# Covering a DUF192 domain: what each substitution did to a 64-residue minibinder

The surface this binder covers is a mixed one. A short helix supplies a polar and a greasy side, nearby loops add exposed aromatic residues, and several arginines make the patch strongly positive. A binder here has to fill the greasy spots and also deal with the charge.

The target is a DUF192 domain-containing protein from Kordiimonadales. Every structure and every verdict on binding below was computed, and nothing was measured in a laboratory.

Target sequence: MAAFFVLSLLTVSGTVRGDAYNTELVVEKADGSKYAFATELALTTAQRNMGMMFRKKIAPNQGMLFIFKDSDFRRFWMRNTYIPLDIIYLKADGSIINIVANAEPRTDTGRPSEGKAKAVFEIAGGRAEELGIKVGDVIRHALLGNMKAAGSAAADNGR

Starting binder: EEEFLRELEEAQEKLSYEELEEIFQEFMEEFGPDIDPSMMSDEEKKSFFRAFEKYLIEKYKERK

Modelled complex:
Amino acid sequence: MAAFFVLSLLTVSGTVRGDAYNTELVVEKADGSKYAFATELALTTAQRNMGMMFRKKIAPNQGMLFIFKDSDFRRFWMRNTYIPLDIIYLKADGSIINIVANAEPRTDTGRPSEGKAKAVFEIAGGRAEELGIKVGDVIRHALLGNMKAAGSAAADNGR
Amino acid sequence: EEEFLRELEEAQEKLSYEELEEIFQEFMEEFGPDIDPSMMSDEEKKSFFRAFEKYLIEKYKERK
């Protein structure tokens, strides 16, 4: 109930930078260990195009989850992006397609997905290596449909 | 080229994040395509973001 109330109502005057990373995302490693990230969403075309541009820092437990309308091959880049990022391409079920590790700031090189991506998760450059995040691990988020929203039950009662 | 880059860096340093976000949203509403840059060729992305950068410099000068 609470996890998805945030996005459309938080504007410039009502949103402090600390609140932008206000959804929970969990990286579930193949060995069962889990790491939580405070995660900002990029859901509209404008939000996805803006991405992490102009941000001057990102904490080790923060990230941005981009969600697209369809799965397709993607090419992210670092133009106007000041901080190094790990770019994690995801299938619709949250499984990792590939990871572009430690993308260099202010570079125009297109960094492709190796398959059709429904979503992208960006975190501090080098963080995936620190945590051993790799292909085979799963990204879980309420908006990916693979993590329960707080206080909800995923019951289909035959209606 | 060097003057463009200098003006761009000044705009990016002097404008707040909120102002940068606002200007980008305005650009997208007025000139943005419906497709995501993640699906564009490198050349198409360069052209698109150069147009934004020119727009940003222009808006920065208007706000001075």
């Amino acid at each position: 109930m609470a996890a998805f109330f945030v996005l459309s109502l938080l504007t410039v005057s009502g949103t402090v930078r600390g609140d932008a990373y206000n959804t929970e995302l969990v990286v579930e490693k193949a060995d069962g260990s889990k790491y939580a990230f405070a995660t900002e969403l990029a859901l509209t075309t404008a939000q996805r195009n803006m991405g992490m541009m102009f941000r001057k820092k990102i904490a080790p437990n923060q990230g941005m989850l981009f969600i697209f309308k369809d799965s397709d091959f993607r090419r992210f880049w670092m133009r106007n992006t000041y901080i190094p990022l790990d770019i994690i391409y995801l299938k619709a079920d949250g499984s990792i397609i590939n990871i572009v590790a430690n993308a260099e700031p202010r570079t125009d090189t297109g960094r492709p997905s190796e398959g059709k991506a429904k979503a992208v998760f960006e975190i501090a450059g080098g963080r995936a290596e620190e945590l051993g995040i790799k292909v085979g691990d799963v990204i879980r988020h309420a908006l990916l449909g693979n993590m329960k929203a707080a206080g909800s039950a995923a019951a289909d009662n035959g209606r | 080229e060097e003057e463009f880059l200098r003006e761009l860096e000044e705009a990016q340093e002097k404008l707040s994040y909120e102002e940068l976000e606002e200007i980008f949203q305005e650009f997208m509403e007025e000139f943005g395509p419906d497709i995501d840059p993640s699906m564009m060729s490198d050349e198409e992305k360069k052209s698109f973001f150069r147009a934004f950068e020119k727009y940003l410099i222009e808006k920065y000068k208007e706000r001075k």

On the target, the helix runs from Thr45 to Met50. Around it lie Met53, Phe54, Phe68 and Trp77, with the positive charges of Arg48, Arg55, Arg74, Arg75 and Arg79. The binder has three helices, and a loop joins the second to the third. The starting binder could not be placed on the target with confidence, so its own contacts are unknown. Each mutant is compared with the parent, meaning the best design so far.

## Leu20 to Lys

This substitution swapped a greasy residue for a charged one in the binder's helix 2. Predicted affinity was essentially unchanged, and the parent stayed as it was. Neither version had a trustworthy placement, so the contacts cannot explain the result.

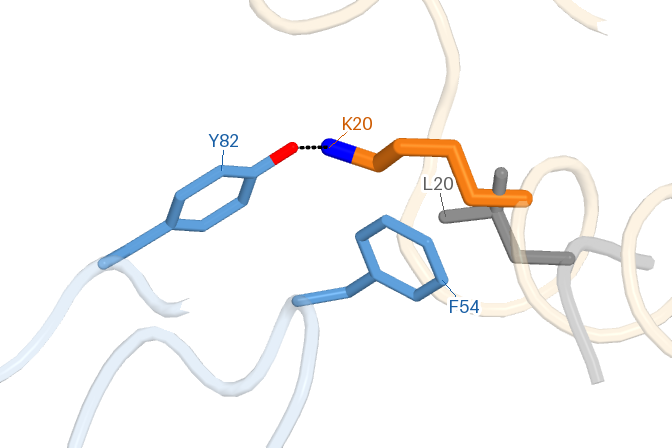
Close-up of Leu20 to Lys in the binder, with the old side chain in gray, the new one in orange, and target residues Phe54 and Tyr82 in blue. The close-ups each come from a single predicted structure, whose polar contacts are dashed; the text follows the consensus of the predictions, so the two can differ.

## Glu21 to Tyr with Asp36 to Glu

One substitution was in helix 2, the other in the loop before helix 3. The double mutant was predicted to bind more tightly, and it became the parent. Tyr21 now packed against the target's Met50, while Glu36 formed a salt bridge with Arg48 and a hydrogen bond to Thr45. An aromatic ring beside methionine and an acid beside arginine are both sensible pairings, but the two changes were not separated.

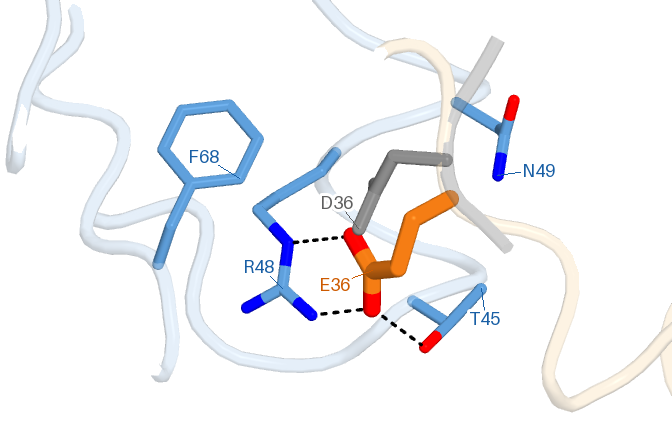
Close-up of Asp36 to Glu in the binder, with target residues Thr45, Arg48, Asn49 and Phe68.

## Glu36 to Leu with Lys45 to Gln

Here the loop acid became greasy and a helix 3 lysine became neutral. The mutant was predicted to bind more weakly, so the parent was kept. In the parent, Glu36 paired with Arg48 and Thr45. Lys45 packed on Trp77 and hydrogen-bonded to the backbone of Arg75, though its charge sat close to that arginine's. The mutant had no reliable placement. Leucine cannot replace a salt bridge, which may be part of the loss.

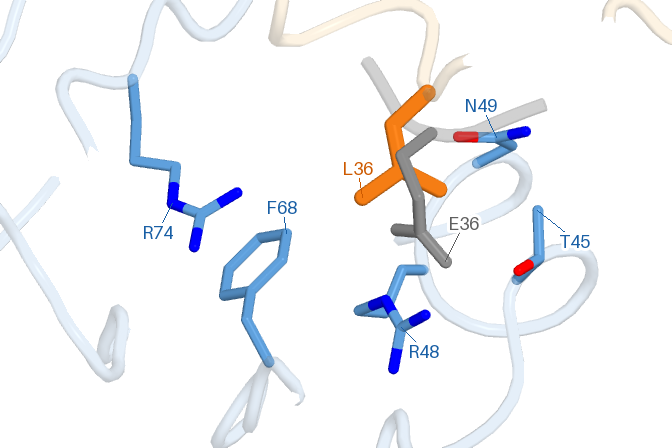
Close-up of Glu36 to Leu in the binder, with target residues Thr45, Arg48, Asn49, Phe68 and Arg74.

## Gln25 to Lys with Phe49 to Trp

These substitutions fell in helix 2 and helix 3. Predicted affinity was lower, and the parent stayed. Gln25 had made only slight contact with Ala46, whereas Phe49 packed against Met53, Trp77 and Arg79. The mutant's placement was not dependable. The larger tryptophan may not fit where phenylalanine did, but the added lysine could also have contributed.

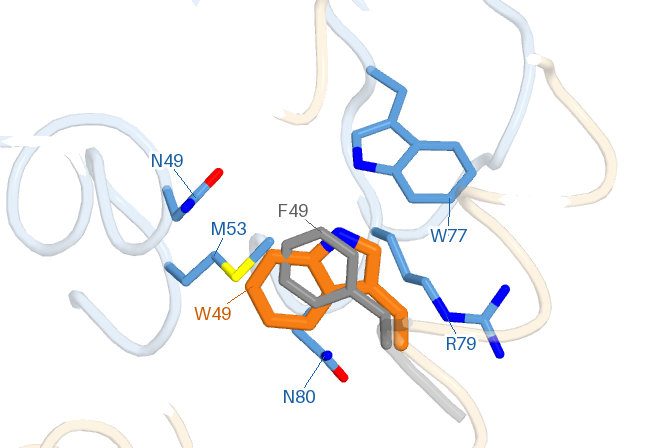
Close-up of Phe49 to Trp in the binder, with target residues Asn49, Met53, Trp77, Arg79 and Asn80.

## Glu53 to Leu

This single substitution removed an acid from helix 3. The mutant was predicted to bind far more weakly, and the parent was retained. Glu53 had formed a salt bridge with Arg79 and a hydrogen bond to Asn80. Leucine can make neither, which probably accounts for much of the drop, although the mutant itself could not be placed confidently.

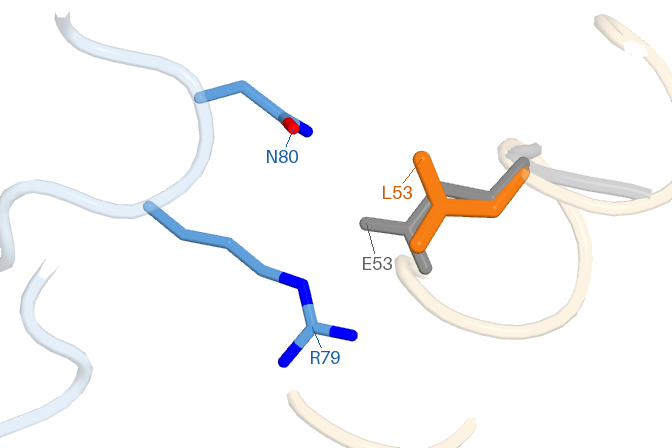
Close-up of Glu53 to Leu, with the mutant laid onto the parent's pose and target residues Arg79 and Asn80 drawn.

## Tyr17 to Phe with Asp34 to Gly

The first substitution removed a hydroxyl in helix 2; the second removed a side chain from the following loop. This mutant was predicted to bind more tightly and became the parent. Tyr17 had packed on Met50, Phe54 and Arg55 and hydrogen-bonded to Arg55. Phe17 lost that bond but kept the packing and added Gly18. Asp34's slight contact with Thr45 disappeared, as did Ser38's packing on Arg74. The contacts do not show clearly why the pair came out ahead.

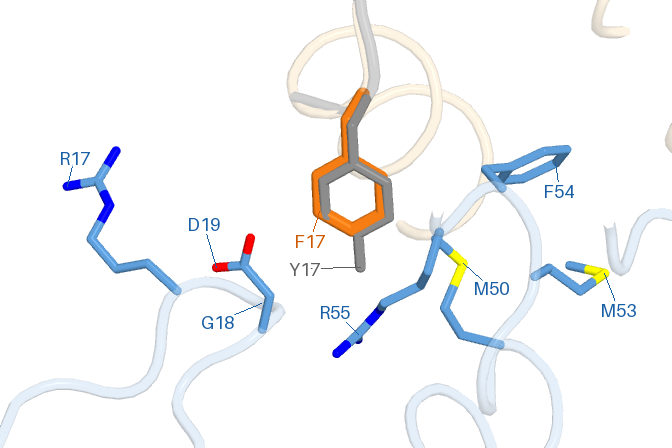
Close-up of Tyr17 to Phe in the binder, with target residues Arg17, Gly18, Asp19, Met50, Met53, Phe54 and Arg55.

## Gln12 to Lys with Phe49 to Leu

A helix 1 glutamine became charged, and the helix 3 phenylalanine became smaller. Predicted affinity was far lower, so the parent was kept. Gln12 had packed on Phe54 and hydrogen-bonded to Asn80; Phe49 had packed on Asn49, Met53, Trp77 and Arg79. No reliable placement emerged for the mutant. Leucine lacks an aromatic ring to set against this patch, a likely but unproven part of the loss.

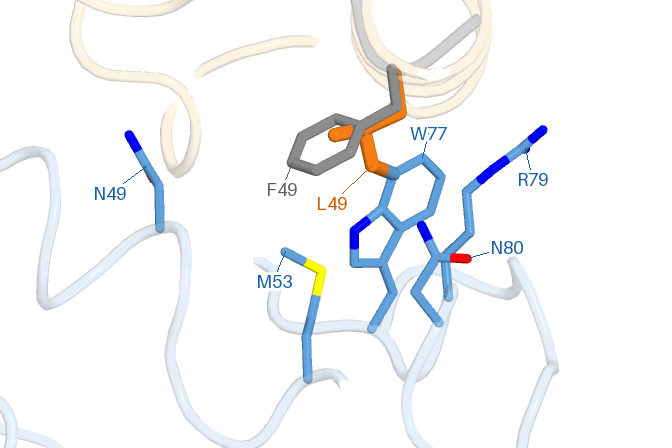
Close-up of Phe49 to Leu in the binder, with target residues Asn49, Met53, Trp77, Arg79 and Asn80.

## Gln25 to His

This was a lone substitution on helix 2. The mutant was predicted to bind more tightly and became the parent. Where Gln25 had only grazed Ala46, His25 packed on both Ala46 and Gln47, and Gln12 gained a hydrogen bond to Tyr82. The ring's fuller contact with the target helix is a plausible reason.

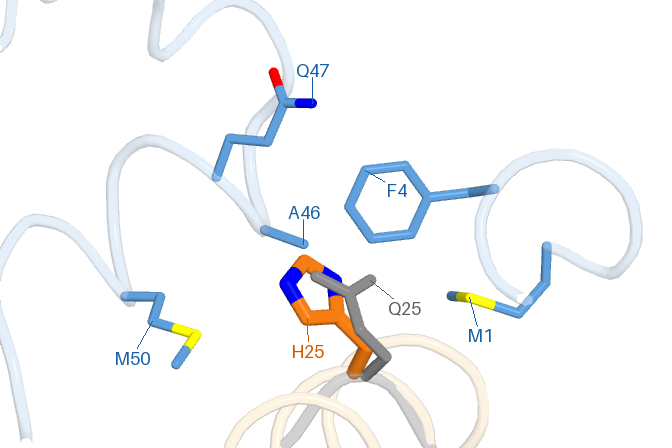
Close-up of Gln25 to His, with the old binder laid onto the new pose and target residues Met1, Phe4, Ala46, Gln47 and Met50 drawn.

## Leu8 to Ser with Ser38 to Gln

These changes were in helix 1 and the loop before helix 3. The mutant was predicted to bind far more weakly, leaving the parent in place. Leu8 had made slight contact with Asn80, and Ser8 made none that lasted. Gln38 actually packed more fully on Arg74 than Ser38 had. Such small contact changes do not explain so large a drop.

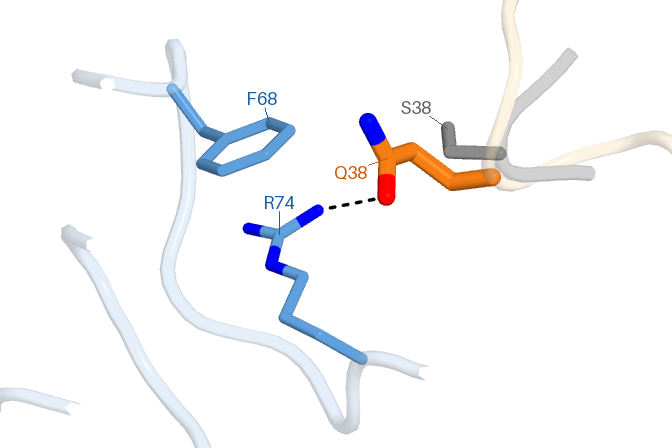
Close-up of Ser38 to Gln in the binder, with target residues Phe68 and Arg74.

## Asp42 to Gln

This helix 3 substitution removed a negative charge. Predicted affinity was about the same, and the parent was not replaced. Asp42 had formed a salt bridge with Arg75; Gln42 packed against the same arginine instead. That remaining contact may have offset the lost charge pairing.

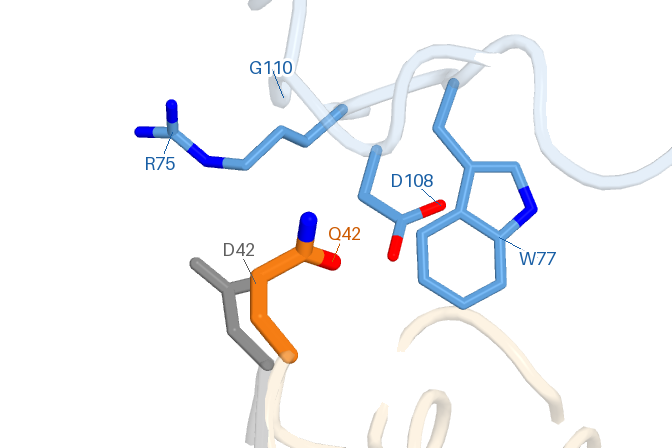
Close-up of Asp42 to Gln in the binder, with target residues Arg75, Trp77, Asp108 and Gly110.

## Pro37 to Val

This single change was in the loop before helix 3. The mutant was predicted to bind more tightly and became the parent. Pro37 had packed on Thr45 and Asn49. Val37 kept the Asn49 contact and added a hydrogen bond to it through its own backbone, as did Ile35. Glu36 and Ser38 also packed on Phe68. Proline restricts backbone hydrogen bonding, so its removal probably helped the loop settle against the target.

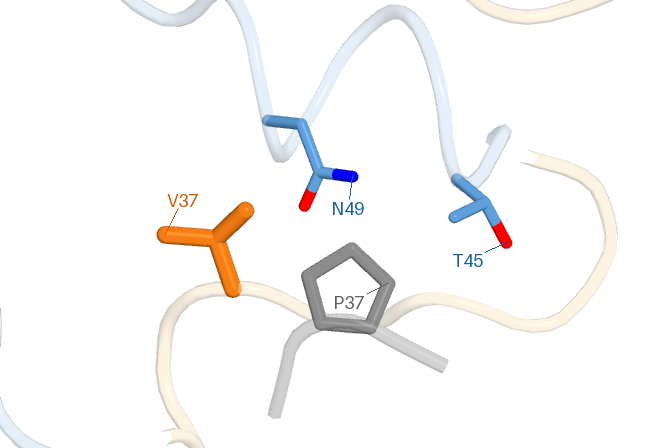
Close-up of Pro37 to Val in the binder, with target residues Thr45 and Asn49.

## Val37 to His with Lys46 to Tyr

The loop valine became a polar ring, and a helix 3 lysine became tyrosine. Predicted affinity was lower, and the parent remained. His37 kept both the backbone hydrogen bond and the packing on Asn49. Residue 46 moved from Trp77 to Arg79, while Ser38 lost its packing on Phe68 and its hydrogen bond to Arg74. Those losses may matter, but neither substitution can be blamed alone.

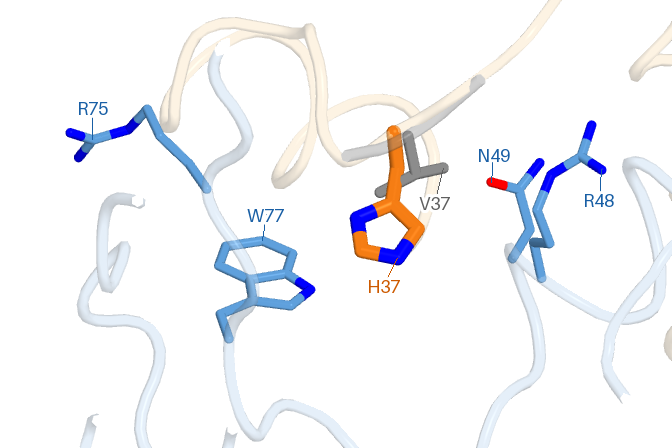
Close-up of Val37 to His in the binder, with target residues Arg48, Asn49, Arg75 and Trp77.

## Glu18 to Arg with Met39 to Gln

The helix 2 substitution reversed a charge; the loop substitution made a greasy residue polar. Predicted affinity barely moved, and the parent was kept. Glu18's packing on Val16 was lost, while Met39's packing on Asp72 gave way to a hydrogen bond from Gln39. One contact replaced another at position 39, which fits a neutral result.

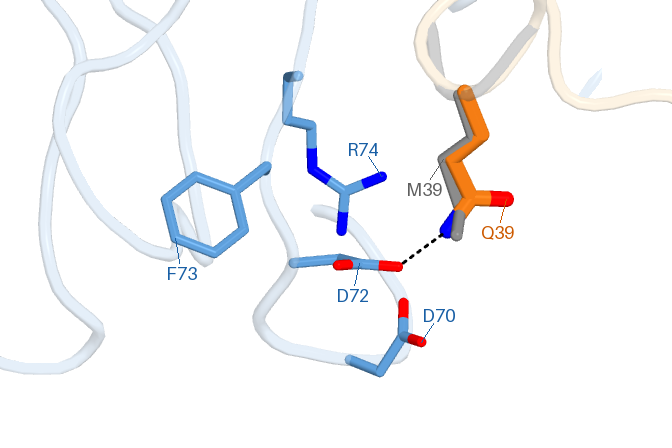
Close-up of Met39 to Gln in the binder, with target residues Asp70, Asp72, Phe73 and Arg74.

## Ser47 to Arg

This substitution put a long, charged side chain on helix 3. The mutant was predicted to bind about as tightly as the parent, which stayed unchanged. Neither residue held a steady contact with the target, so a small effect is unsurprising.

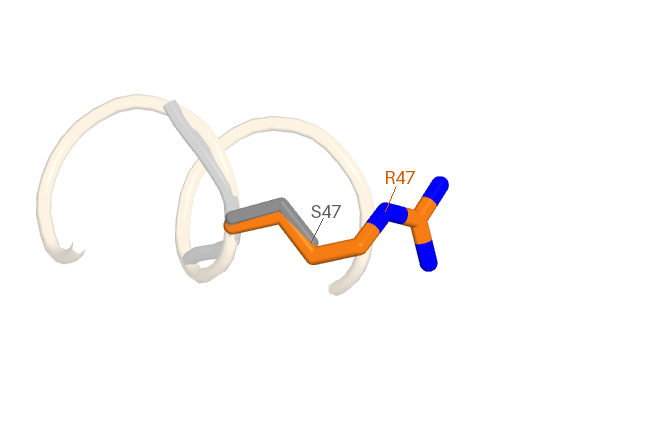
Close-up of Ser47 to Arg in the binder, with no target residue close enough to be drawn.

## Glu18 to Asn with Phe52 to Val

One substitution was in helix 2, the other in helix 3. The mutant was predicted to bind more weakly, and the parent was kept. Asn18 lost the contact with Val16, and Val52 lost Phe52's packing on Phe54. Since Arg18 had lost the same Val16 contact at no overall cost, the smaller side chain at position 52 is the likelier culprit, though this was not isolated.

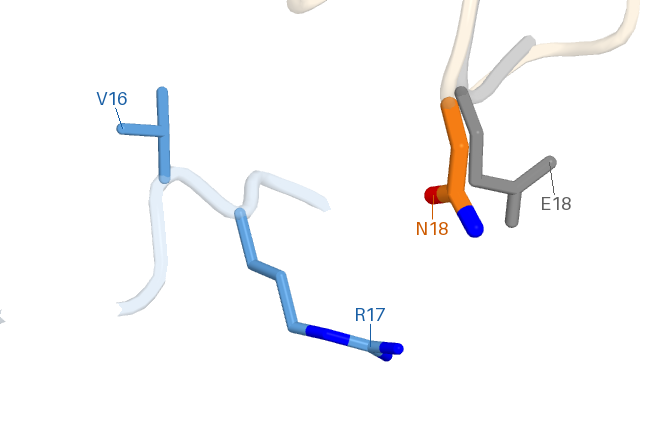
Close-up of Glu18 to Asn in the binder, with target residues Val16 and Arg17.

## Lys45 to Met with Lys46 to Glu

Both substitutions removed positive charge from helix 3. The mutant was predicted to bind more tightly and became the parent. Met45 kept the packing on Trp77 but gave up Lys45's hydrogen bond to the backbone of Arg75. Glu46 left Trp77 and only grazed Arg79, and Phe49 also lost Trp77. Less repulsion near the arginines may outweigh these losses; the share of each change is unknown.

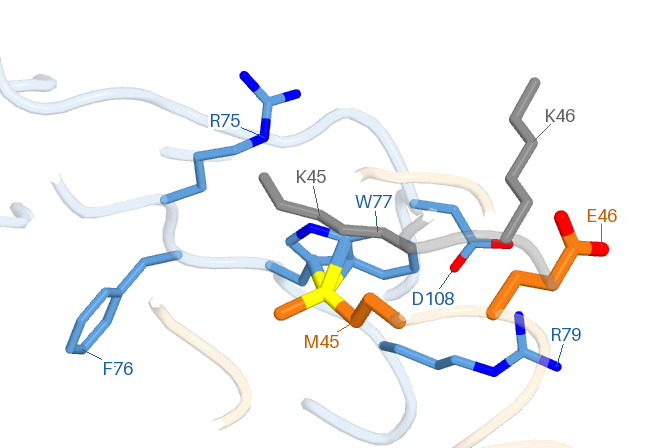
Close-up of Lys45 to Met and Lys46 to Glu in the binder, with target residues Arg75, Phe76, Trp77, Arg79 and Asp108.

## The final design

That last mutant was the best overall, with predicted affinity far higher than the starting binder's and a confidently modelled interface.

Final binder: EEEFLRELEEAQEKLSFEELYEIFHEFMEEFGPGIEVSMMSDEEMESFFRAFEKYLIEKYKERK

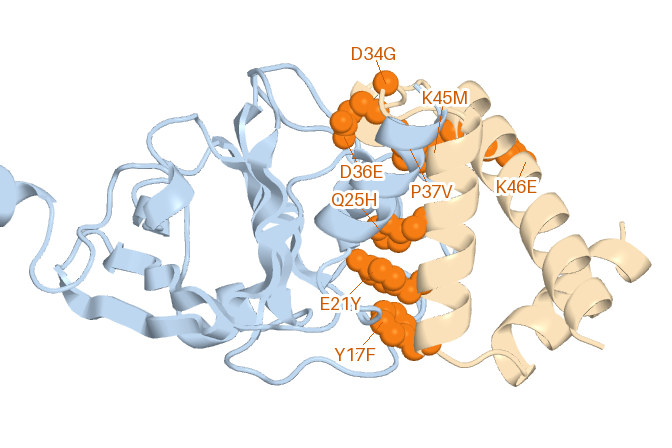
The whole final complex, with the target in pale blue, the binder in pale orange, and side chains that differ from the start as orange spheres.

## What this target wants from a binder

The predictions favor acids facing the arginines. Glu53, opposite Arg79 and Asn80, has the clearest support, because replacing it alone was very costly. Glu36, opposite Arg48, is also favored, though it was only tested alongside other changes. Asp42 looks more forgiving, since glutamine did about as well.

They also favor aromatic residues on the greasy patch: Phe17 and Tyr21 around Met50, Phe49 against Met53 and Arg79, and Phe52 on Phe54. Both tryptophan and leucine at 49 came with losses, but always with a partner change. His25 suits the target helix better than glutamine. At 37, valine beat proline in a clean comparison, while histidine lost only in company.

What to avoid is leucine at 53, proline at 37 and, more tentatively, lysines at 45 and 46 near Arg75 and Arg79. Position 47 offers little to gain or lose. Arg50 still sits close to Arg79 and was never varied, so it is a reasonable place to look next.